# Editing an antibody Fv against a Blastopirellula leucine-rich repeat protein

The target is Leucine Rich repeats (2 copies) from Blastopirellula, or possibly one domain of that protein.

Target sequence: MPDADPTELIDTLRQLGAKLRLRKSGRLHTVDFSPCGAAITEEHLALLDAAQKLEELDLSGTSVTDVGVERLVAYKGLKLLTLTGSQVSADGVKLLRKRMIGCRIVFLETR

Starting Fv, with heavy (HC) and light (LC) chains each numbered sequentially: VH: QVQLVQSGAEVKKPGASVKVSCKAFGYNFNNEFMHWVRQAPGQGLEWVGWIFPGVGKTNYAQKFQGRVTMTRDTSISTAYMELSRLRSDDTAVYYCARKEPTKGALDIWGQGTMVTVSS VL: DIQMTQSPSSVSASVGDRVTIACRASESVSKFVNWYQQRPGKAPQLLIYAASTLESGVPSRFSGSGSGTDFTLTINSLQPEDFATYYCQQYYGWTRTFGGGTKLEIK

Folding the sequences together gives this model.
Amino acid sequence: MPDADPTELIDTLRQLGAKLRLRKSGRLHTVDFSPCGAAITEEHLALLDAAQKLEELDLSGTSVTDVGVERLVAYKGLKLLTLTGSQVSADGVKLLRKRMIGCRIVFLETR
Amino acid sequence: QVQLVQSGAEVKKPGASVKVSCKAFGYNFNNEFMHWVRQAPGQGLEWVGWIFPGVGKTNYAQKFQGRVTMTRDTSISTAYMELSRLRSDDTAVYYCARKEPTKGALDIWGQGTMVTVSS
Amino acid sequence: DIQMTQSPSSVSASVGDRVTIACRASESVSKFVNWYQQRPGKAPQLLIYAASTLESGVPSRFSGSGSGTDFTLTINSLQPEDFATYYCQQYYGWTRTFGGGTKLEIK
């Protein structure tokens, strides 16, 4: 059954230090980049193009910026997006909230 | 100890293809973006694209789309850039460079590979 | 694509001089600008990232500043080894765009 996400993607995400949750089908449900921190950038989001059913994405403490917003809005099935401590601006978060109906966006200011 | 070592200079005729190699030492090749940048004689730096070796994902500058192919062999920690349908204005030094994960910058560069395209 | 316009294209200066090189982005790139030094016949070397942070081992006479669209590299008290070509680079977008370069020559 060709329903699972590519093994190379899953292995690469683990090697990067991401915490993952897989569905029974072998498709990614959750990718949590928060343990990776600032090492994660917009370019790493391109790796997730192969994740067909991604539901939760944690980008806490990463170097993802407003440039990443256009790619993030394309993840139609995303239900939880955590951006606390990333480089996404308040304006970027405002756009995401408008465009990603049905996705809870967590953005806690740390001041 | 982190080092990028490139293949030797190439002389090609217009219409041919060239494949430049870049061998990585001293870091986890699979987990770091590898960029390619070129520089024509007497000219500035021009970004060609990147590859992420762990999964083979690529991203190319629009100018090179359709003519460049970036690949890798993870068993020998080597990246490749192939440029096809060469023209005389492809004459340049071609660099590979690692993107340092926390800086967004190209911190380690290969020595460069001169590619000369002449009839 | 975000264009990076670098000025001047060349500058002649003497050892001990202060030199400022400018780079302007066609749209805001926040602080995501790098500066590279390239000596003749050599690969570029990273000097500054995130607009103002010096790479390890870079002398303190180099400094960077700017945010948004306008960025500068300043070299205080030029040394003989500083005569090289300098490039800015933006990394805000999905592509990387270099400035056209500034050749720093001995007067």
């Amino acid at each position: 059954m060709p329903d699972a996400d590519p093994t190379e993607l899953i292995d690469t995400l683990r090697q990067l230090g991401a915490k993952l949750r897989l569905r029974k089908s072998g498709r990614l449900h959750t990718v949590d980049f928060s343990p990776c921190g600032a090492a994660i950038t917009e370019e790493h989001l391109a790796l997730l193009d192969a994740a067909q059913k991604l539901e939760e994405l944690d980008l806490s403490g990463t170097s993802v910026t407003d440039v990443g917003v256009e790619r993030l809005v394309a993840y139609k099935g995303l239900k939880l997006l955590t951006l606390t401590g990333s480089q996404v601006s308040a304006d970027g978060v405002k756009l995401l909230r408008k465009r990603m109906i049905g996705c809870r966006i967590v953005f806690l200011e740390t001041r | 100890q982190v080092q990028l070592v490139q293949s030797g200079a190439e002389v090609k005729k217009p219409g041919a293809s060239v494949k430049v190699s870049c061998k990585a030492f001293g870091y986890n090749f699979n987990n770091e973006f590898m960029h390619w940048v070129r520089q024509a004689p007497g000219q500035g730096l021009e970004w060609v694209g990147w590859i992420f070796p762990g999964v083979g994902k690529t991203n190319y500058a629009q100018k090179f789309q359709g003519r460049v192919t970036m690949t890798r062999d993870t068993s020998i920690s080597t990246a490749y850039m192939e440029l096809s349908r060469l023209r005389s204005d492809d004459t340049a030094v071609y660099y590979c460079a690692r993107k340092e994960p926390t800086k967004g910058a190209l911190d380690i560069w290969g020595q460069g590979t001169m590619v000369t395209v002449s009839s | 694509d975000i264009q990076m316009t670098q000025s001047p294209s060349s500058v002649s200066a003497s050892v001990g001089d202060r030199v400022t090189i400018a780079c302007r982005a066609s749209e805001s790139v926040s602080k995501f600008v790098n500066w590279y030094q390239q000596r003749p016949g050599k690969a570029p070397q990273l000097l500054i990232y995130a607009a103002s942070t010096l790479e390890s081992g870079v002398p303190s006479r180099f400094s960077g500043s700017g945010s948004g669209t306008d960025f500068t590299l300043t070299i205080n008290s030029l040394q003989p080894e500083d005569f090289a070509t300098y490039y800015c680079q933006q990394y805000y977008g999905w592509t990387r765009t270099f400035g056209g370069g500034t050749k720093l020559e001995i007067k």

Every structure and outcome here is computed, and none comes from a measurement.

## Step 1: HC F52->Y

HC F52->Y, in CDR-H2, scores level with the starting design. Phenylalanine rests against the target's helical T12, L16 and L47. Tyrosine keeps T12 and L47 but leaves L16, and HC K99 loses a hydrogen bond to target T41. The hydroxyl brings no evident gain, so the start remains the working design.

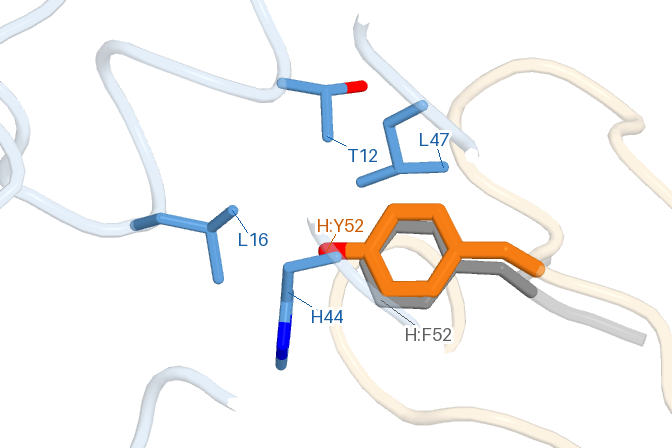
HC F52->Y, with the old side chain in gray, the new one in orange, and target T12, L16, H44 and L47 in blue. The close-ups each come from a single predicted structure, whose polar contacts are dashed; the text follows the consensus of the predictions, so the two can differ.

## Step 2: HC P101->N

In CDR-H3, HC P101->N is predicted to boost binding. Proline touches the target's loop residue A39, whereas asparagine lies against target H44 and hydrogen-bonds to it. The gain need not come from that bond, since removing proline may also let the loop settle more comfortably. The edit joins the working design.

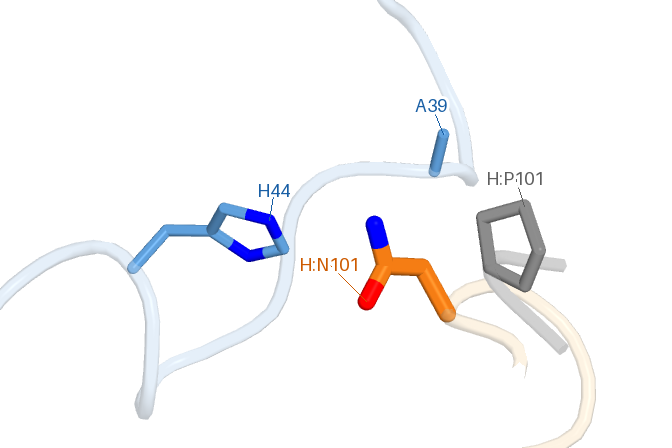
HC P101->N beside target A39 and H44.

## Step 3: HC F33->E

HC F33->E, in CDR-H1, is computed to be highly unfavorable. The phenyl ring lies across target E43 and H44, and with glutamate the complex cannot be modelled reliably. Losing the ring while bringing a negative charge near E43 is a plausible cause. HC F33 stays.

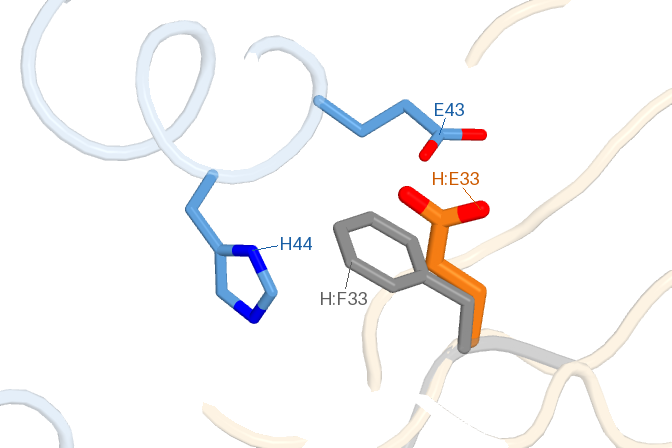
HC F33->E laid onto the earlier design's pose, with target E43 and H44.

## Step 4: HC F33->Y

HC F33->Y scores far below the working design. Tyrosine retains the ring that meets target E43 and H44, yet no dependable binding arrangement emerges. Perhaps the site cannot accommodate the added hydroxyl, though there are no trustworthy contacts to confirm it. The edit is dropped.

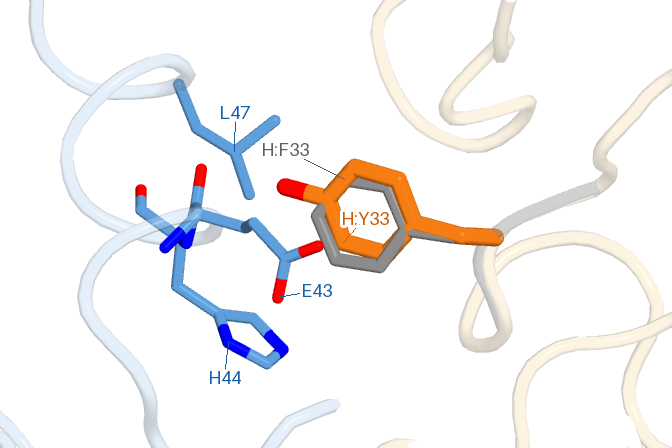
HC F33->Y superimposed on the earlier design's pose, near target E43, H44 and L47.

## Step 5: HC G104->R

HC G104->R, in CDR-H3, is strongly favored by the calculation. Glycine has no consistent contact with the target. Arginine reaches along target T41, forms a salt bridge with E42 and hydrogen-bonds to the backbone of S63. LC Y91 also comes to rest on target E43 and hydrogen-bonds to it. A long, positive side chain seems well matched to this acidic patch, and the edit is kept.

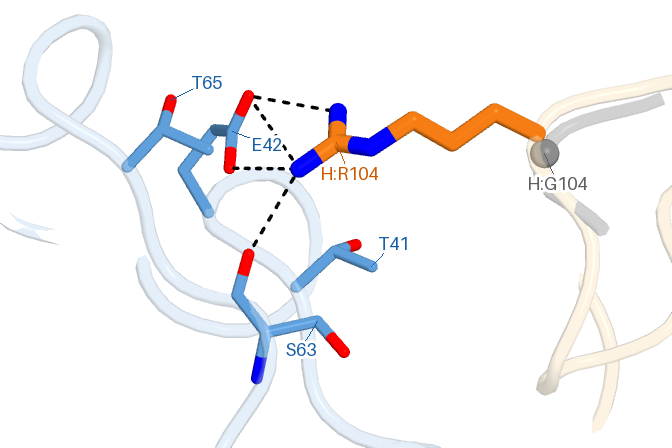
HC G104->R among target T41, E42, S63 and T65.

## Step 6: HC F33->I

HC F33->I is inferior by the score. Isoleucine still touches target E43 but gives up the ring's contact with H44. Elsewhere, HC W50, F52 and V55 gain contacts with target E43, H44 and L47, respectively, which apparently cannot make up for the missing flat surface. The working design is unchanged.

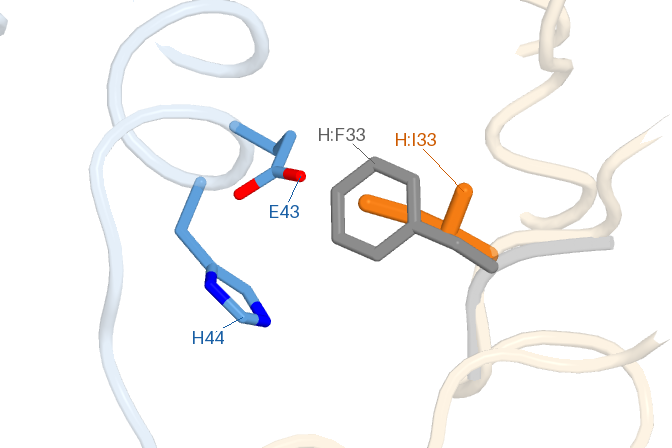
HC F33->I next to target E43 and H44.

## Step 7: HC F33->D

HC F33->D is predicted to diminish binding sharply. Without the ring against target E43 and H44, the Fv's placement becomes uncertain. Like glutamate, aspartate probably repels E43, and it offers even less surface for packing. Phenylalanine is retained.

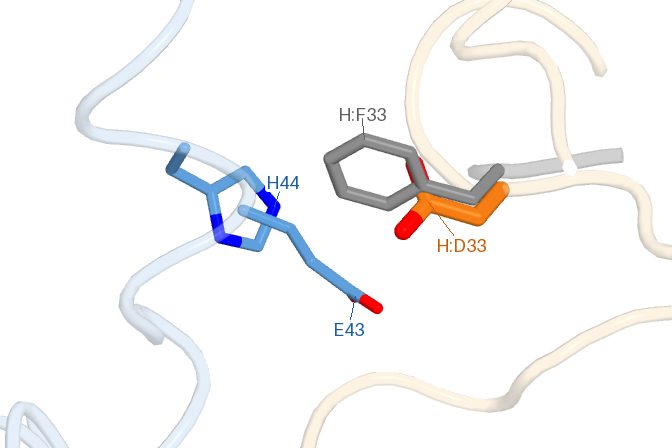
HC F33->D with target E43 and H44.

## Step 8: HC R104->W

The calculation heavily disfavors HC R104->W. Arginine engages target T41, E42 and the S63 backbone, while the tryptophan variant yields no convincing complex. A rigid, neutral indole cannot form the salt bridge and may be too bulky here. Arginine stays.

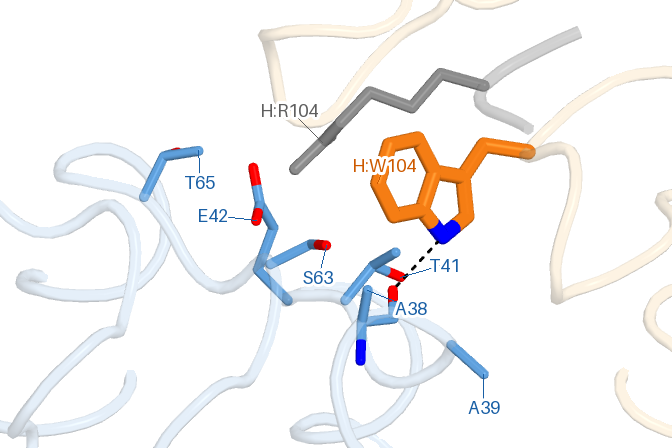
HC R104->W amid target A38, A39, T41, E42, S63 and T65.

## Step 9: HC F33->M

HC F33->M scores far below the working design and is set aside. Methionine keeps target E43 but loses H44, while HC F52 picks up H44 and HC V55 reaches target L47. HC K99 also stops touching E43. A flexible chain seems a poor substitute for the ring, though the contacts do not clearly explain why it costs more than isoleucine.

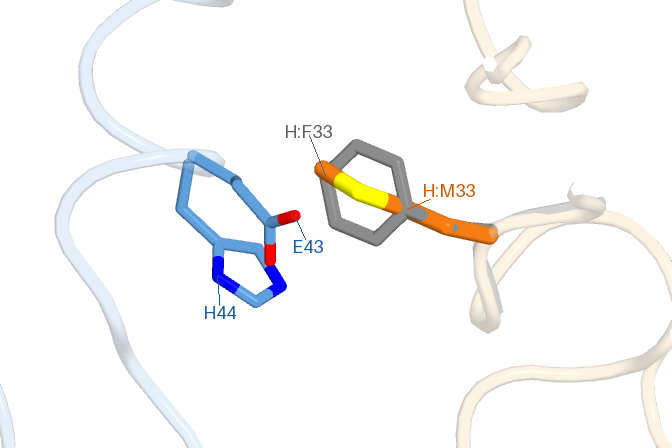
HC F33->M alongside target E43 and H44.

## Step 10: HC N31->I

HC N31->I, in CDR-H1, is computed to be favorable. Both side chains sit against Q15 and L16 on a target helix, but nonpolar isoleucine is probably a better partner for the leucine. Nearby, HC N28 gains a hydrogen bond to target Q15, which may also help. The edit is carried forward.

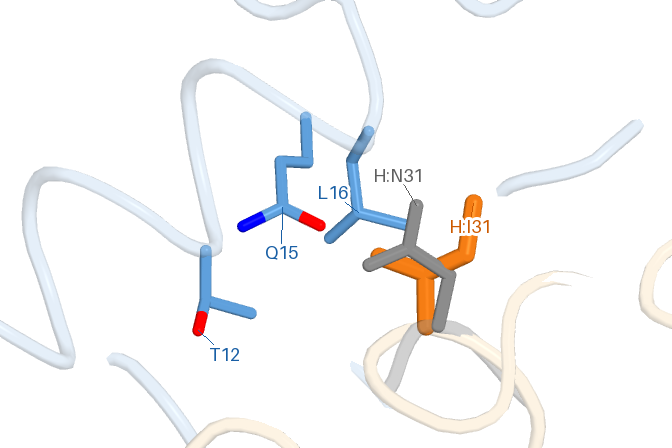
HC N31->I near target T12, Q15 and L16.

## Step 11: LC Y92->S

In CDR-L3, LC Y92->S leaves predicted binding about the same. Tyrosine leans on target V67, which the much smaller serine only grazes. That contact therefore seems to contribute little. The working design keeps tyrosine.

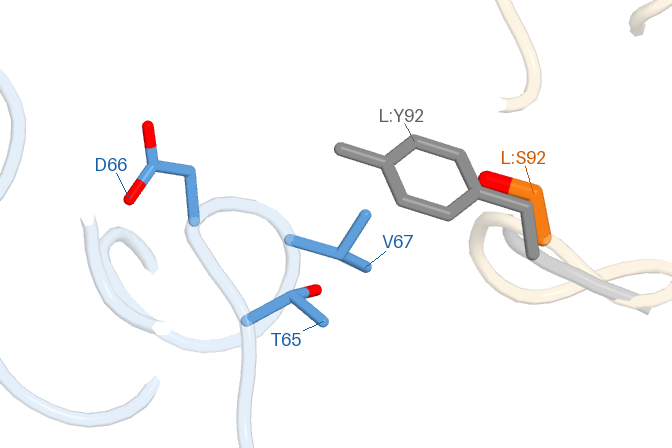
LC Y92->S beside target T65, D66 and V67.

## Step 12: HC F33->I

HC F33->I, now in the presence of HC I31, is computed to be unfavorable. Isoleucine again holds target E43 and loses H44. HC F52 gains target H44 but leaves L16, HC V55 trades target L9 for L47, and HC W50 loses its hydrogen bond to E43. The ring may thus help position its neighbors, and it stays.

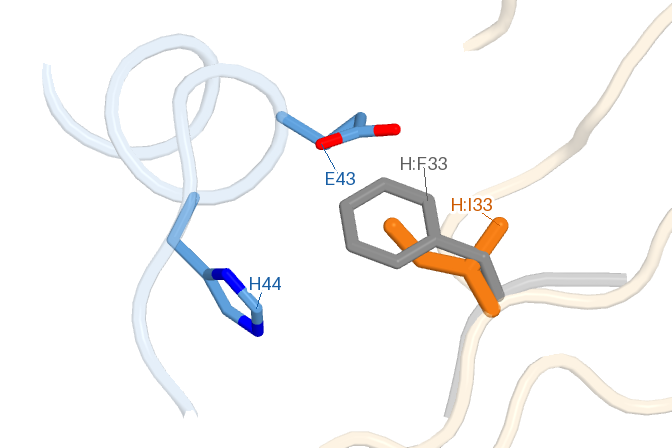
HC F33->I shown with target E43 and H44.

## Step 13: HC N101->S

HC N101->S is neutral by the score. In the working design, asparagine touches target A39 and hydrogen-bonds to H44. Serine keeps only A39, and the salt bridge from HC K99 to target E43 also disappears. This suggests that the gain in step 2 owes more to replacing proline than to bonding with H44. Asparagine remains.

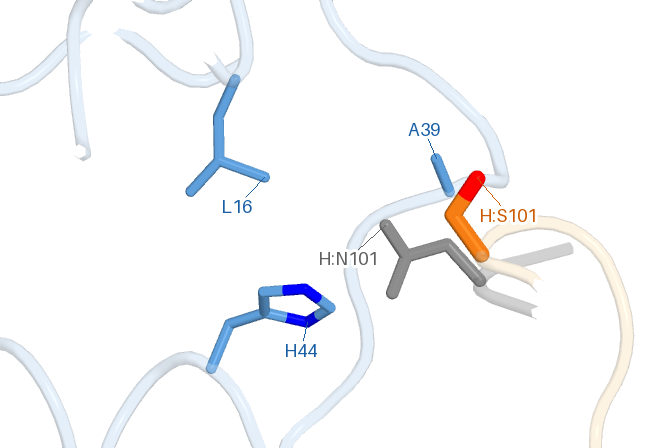
HC N101->S with target L16, A39 and H44.

## Step 14: LC Y92->F

LC Y92->F scores on a par with the working design. Either ring rests on target V67, so the hydroxyl appears dispensable. HC K99 again loses its salt bridge to target E43 without an evident penalty. The edit is not adopted.

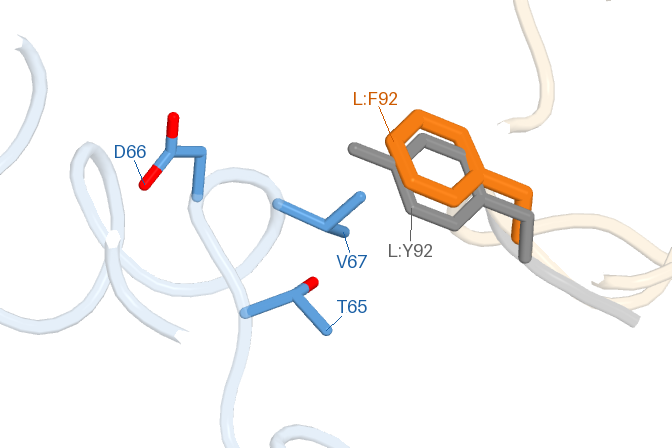
LC Y92->F near target T65, D66 and V67.

## Step 15: HC G54->R

HC G54->R, in CDR-H2, is predicted to diminish binding. Glycine's backbone hydrogen-bonds to target T12, whereas arginine presses against T12 and forms a salt bridge with target D11. Hydrogen bonds from HC N28 to target Q15 and from HC W50 to target E43 vanish, as does the contact of HC F52 with target L16. Making room for arginine may disturb the fit more than the new charge pair repays. Glycine stays.

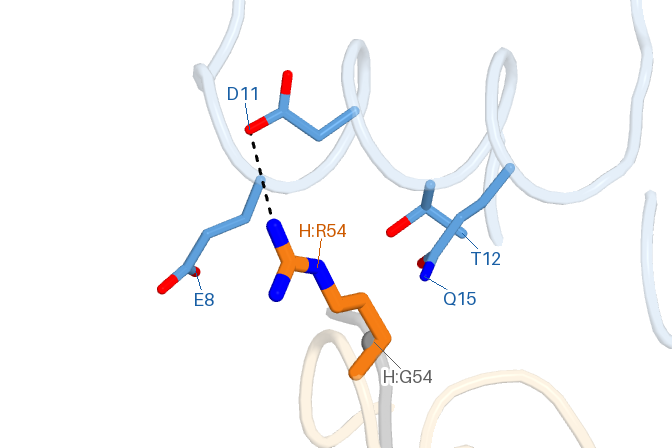
HC G54->R among target E8, D11, T12 and Q15.

## Step 16: LC W94->Y

The calculation shows no real preference for or against LC W94->Y, in CDR-L3. Both aromatics lie against target E42 and V67, and tyrosine adds a hydrogen bond to the V67 backbone. That bond may simply offset the smaller ring. Tryptophan is retained.

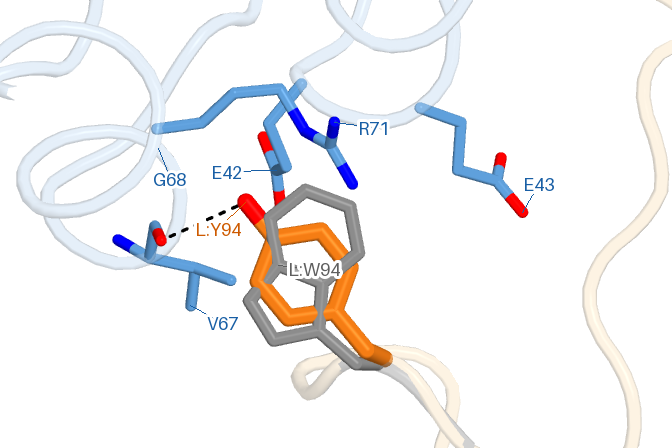
LC W94->Y with target E42, E43, V67, G68 and R71.

## Step 17: LC Y92->L

LC Y92->L is computed to make little difference. Leucine meets target V67 as tyrosine does, supporting the view that this position needs no aromatic ring. The working design stands.

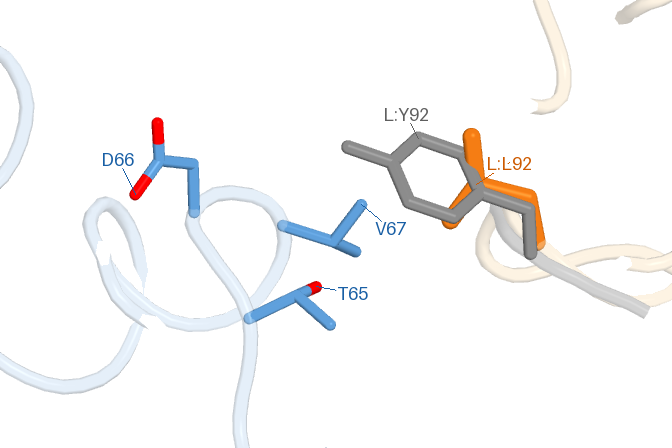
LC Y92->L next to target T65, D66 and V67.

## The final design and what the target wants

The best design of the series carries HC N31->I/P101->N/G104->R. It scores far above the start, and its interface is predicted with confidence.

Final sequence: VH: QVQLVQSGAEVKKPGASVKVSCKAFGYNFNIEFMHWVRQAPGQGLEWVGWIFPGVGKTNYAQKFQGRVTMTRDTSISTAYMELSRLRSDDTAVYYCARKENTKRALDIWGQGTMVTVSS VL: DIQMTQSPSSVSASVGDRVTIACRASESVSKFVNWYQQRPGKAPQLLIYAASTLESGVPSRFSGSGSGTDFTLTINSLQPEDFATYYCQQYYGWTRTFGGGTKLEIK

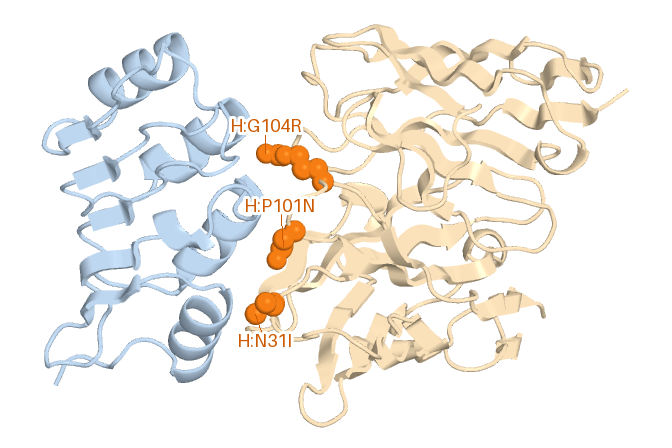
The whole final complex, with the target in pale blue, the binder in pale orange and side chains that differ from the start as orange spheres.

The predictions favor a binder built around target E42, E43 and H44. The clearest preferences are phenylalanine at HC 33, covering E43 and H44, and a long, positive arginine at HC 104, pairing with E42. HC W50, HC K99, LC Y91 and LC R96 surround E43 with hydrogen bonds and salt bridges, although no edit tests them directly.

Along the target helix bearing T12 and L16, the calculation favors hydrophobic isoleucine at HC 31 and glycine at HC 54, and accepts phenylalanine or tyrosine at HC 52. At HC 101, a small polar residue appears preferable to proline. Near target V67 there is more freedom: LC 94 takes tryptophan or tyrosine, and LC 92 tolerates aromatic, aliphatic and small polar side chains.

The predictions argue against replacing HC F33, even with tyrosine, against tryptophan at HC 104, and against arginine at HC 54. Positive charge is expected to help against this acidic surface where it fits without disrupting existing contacts.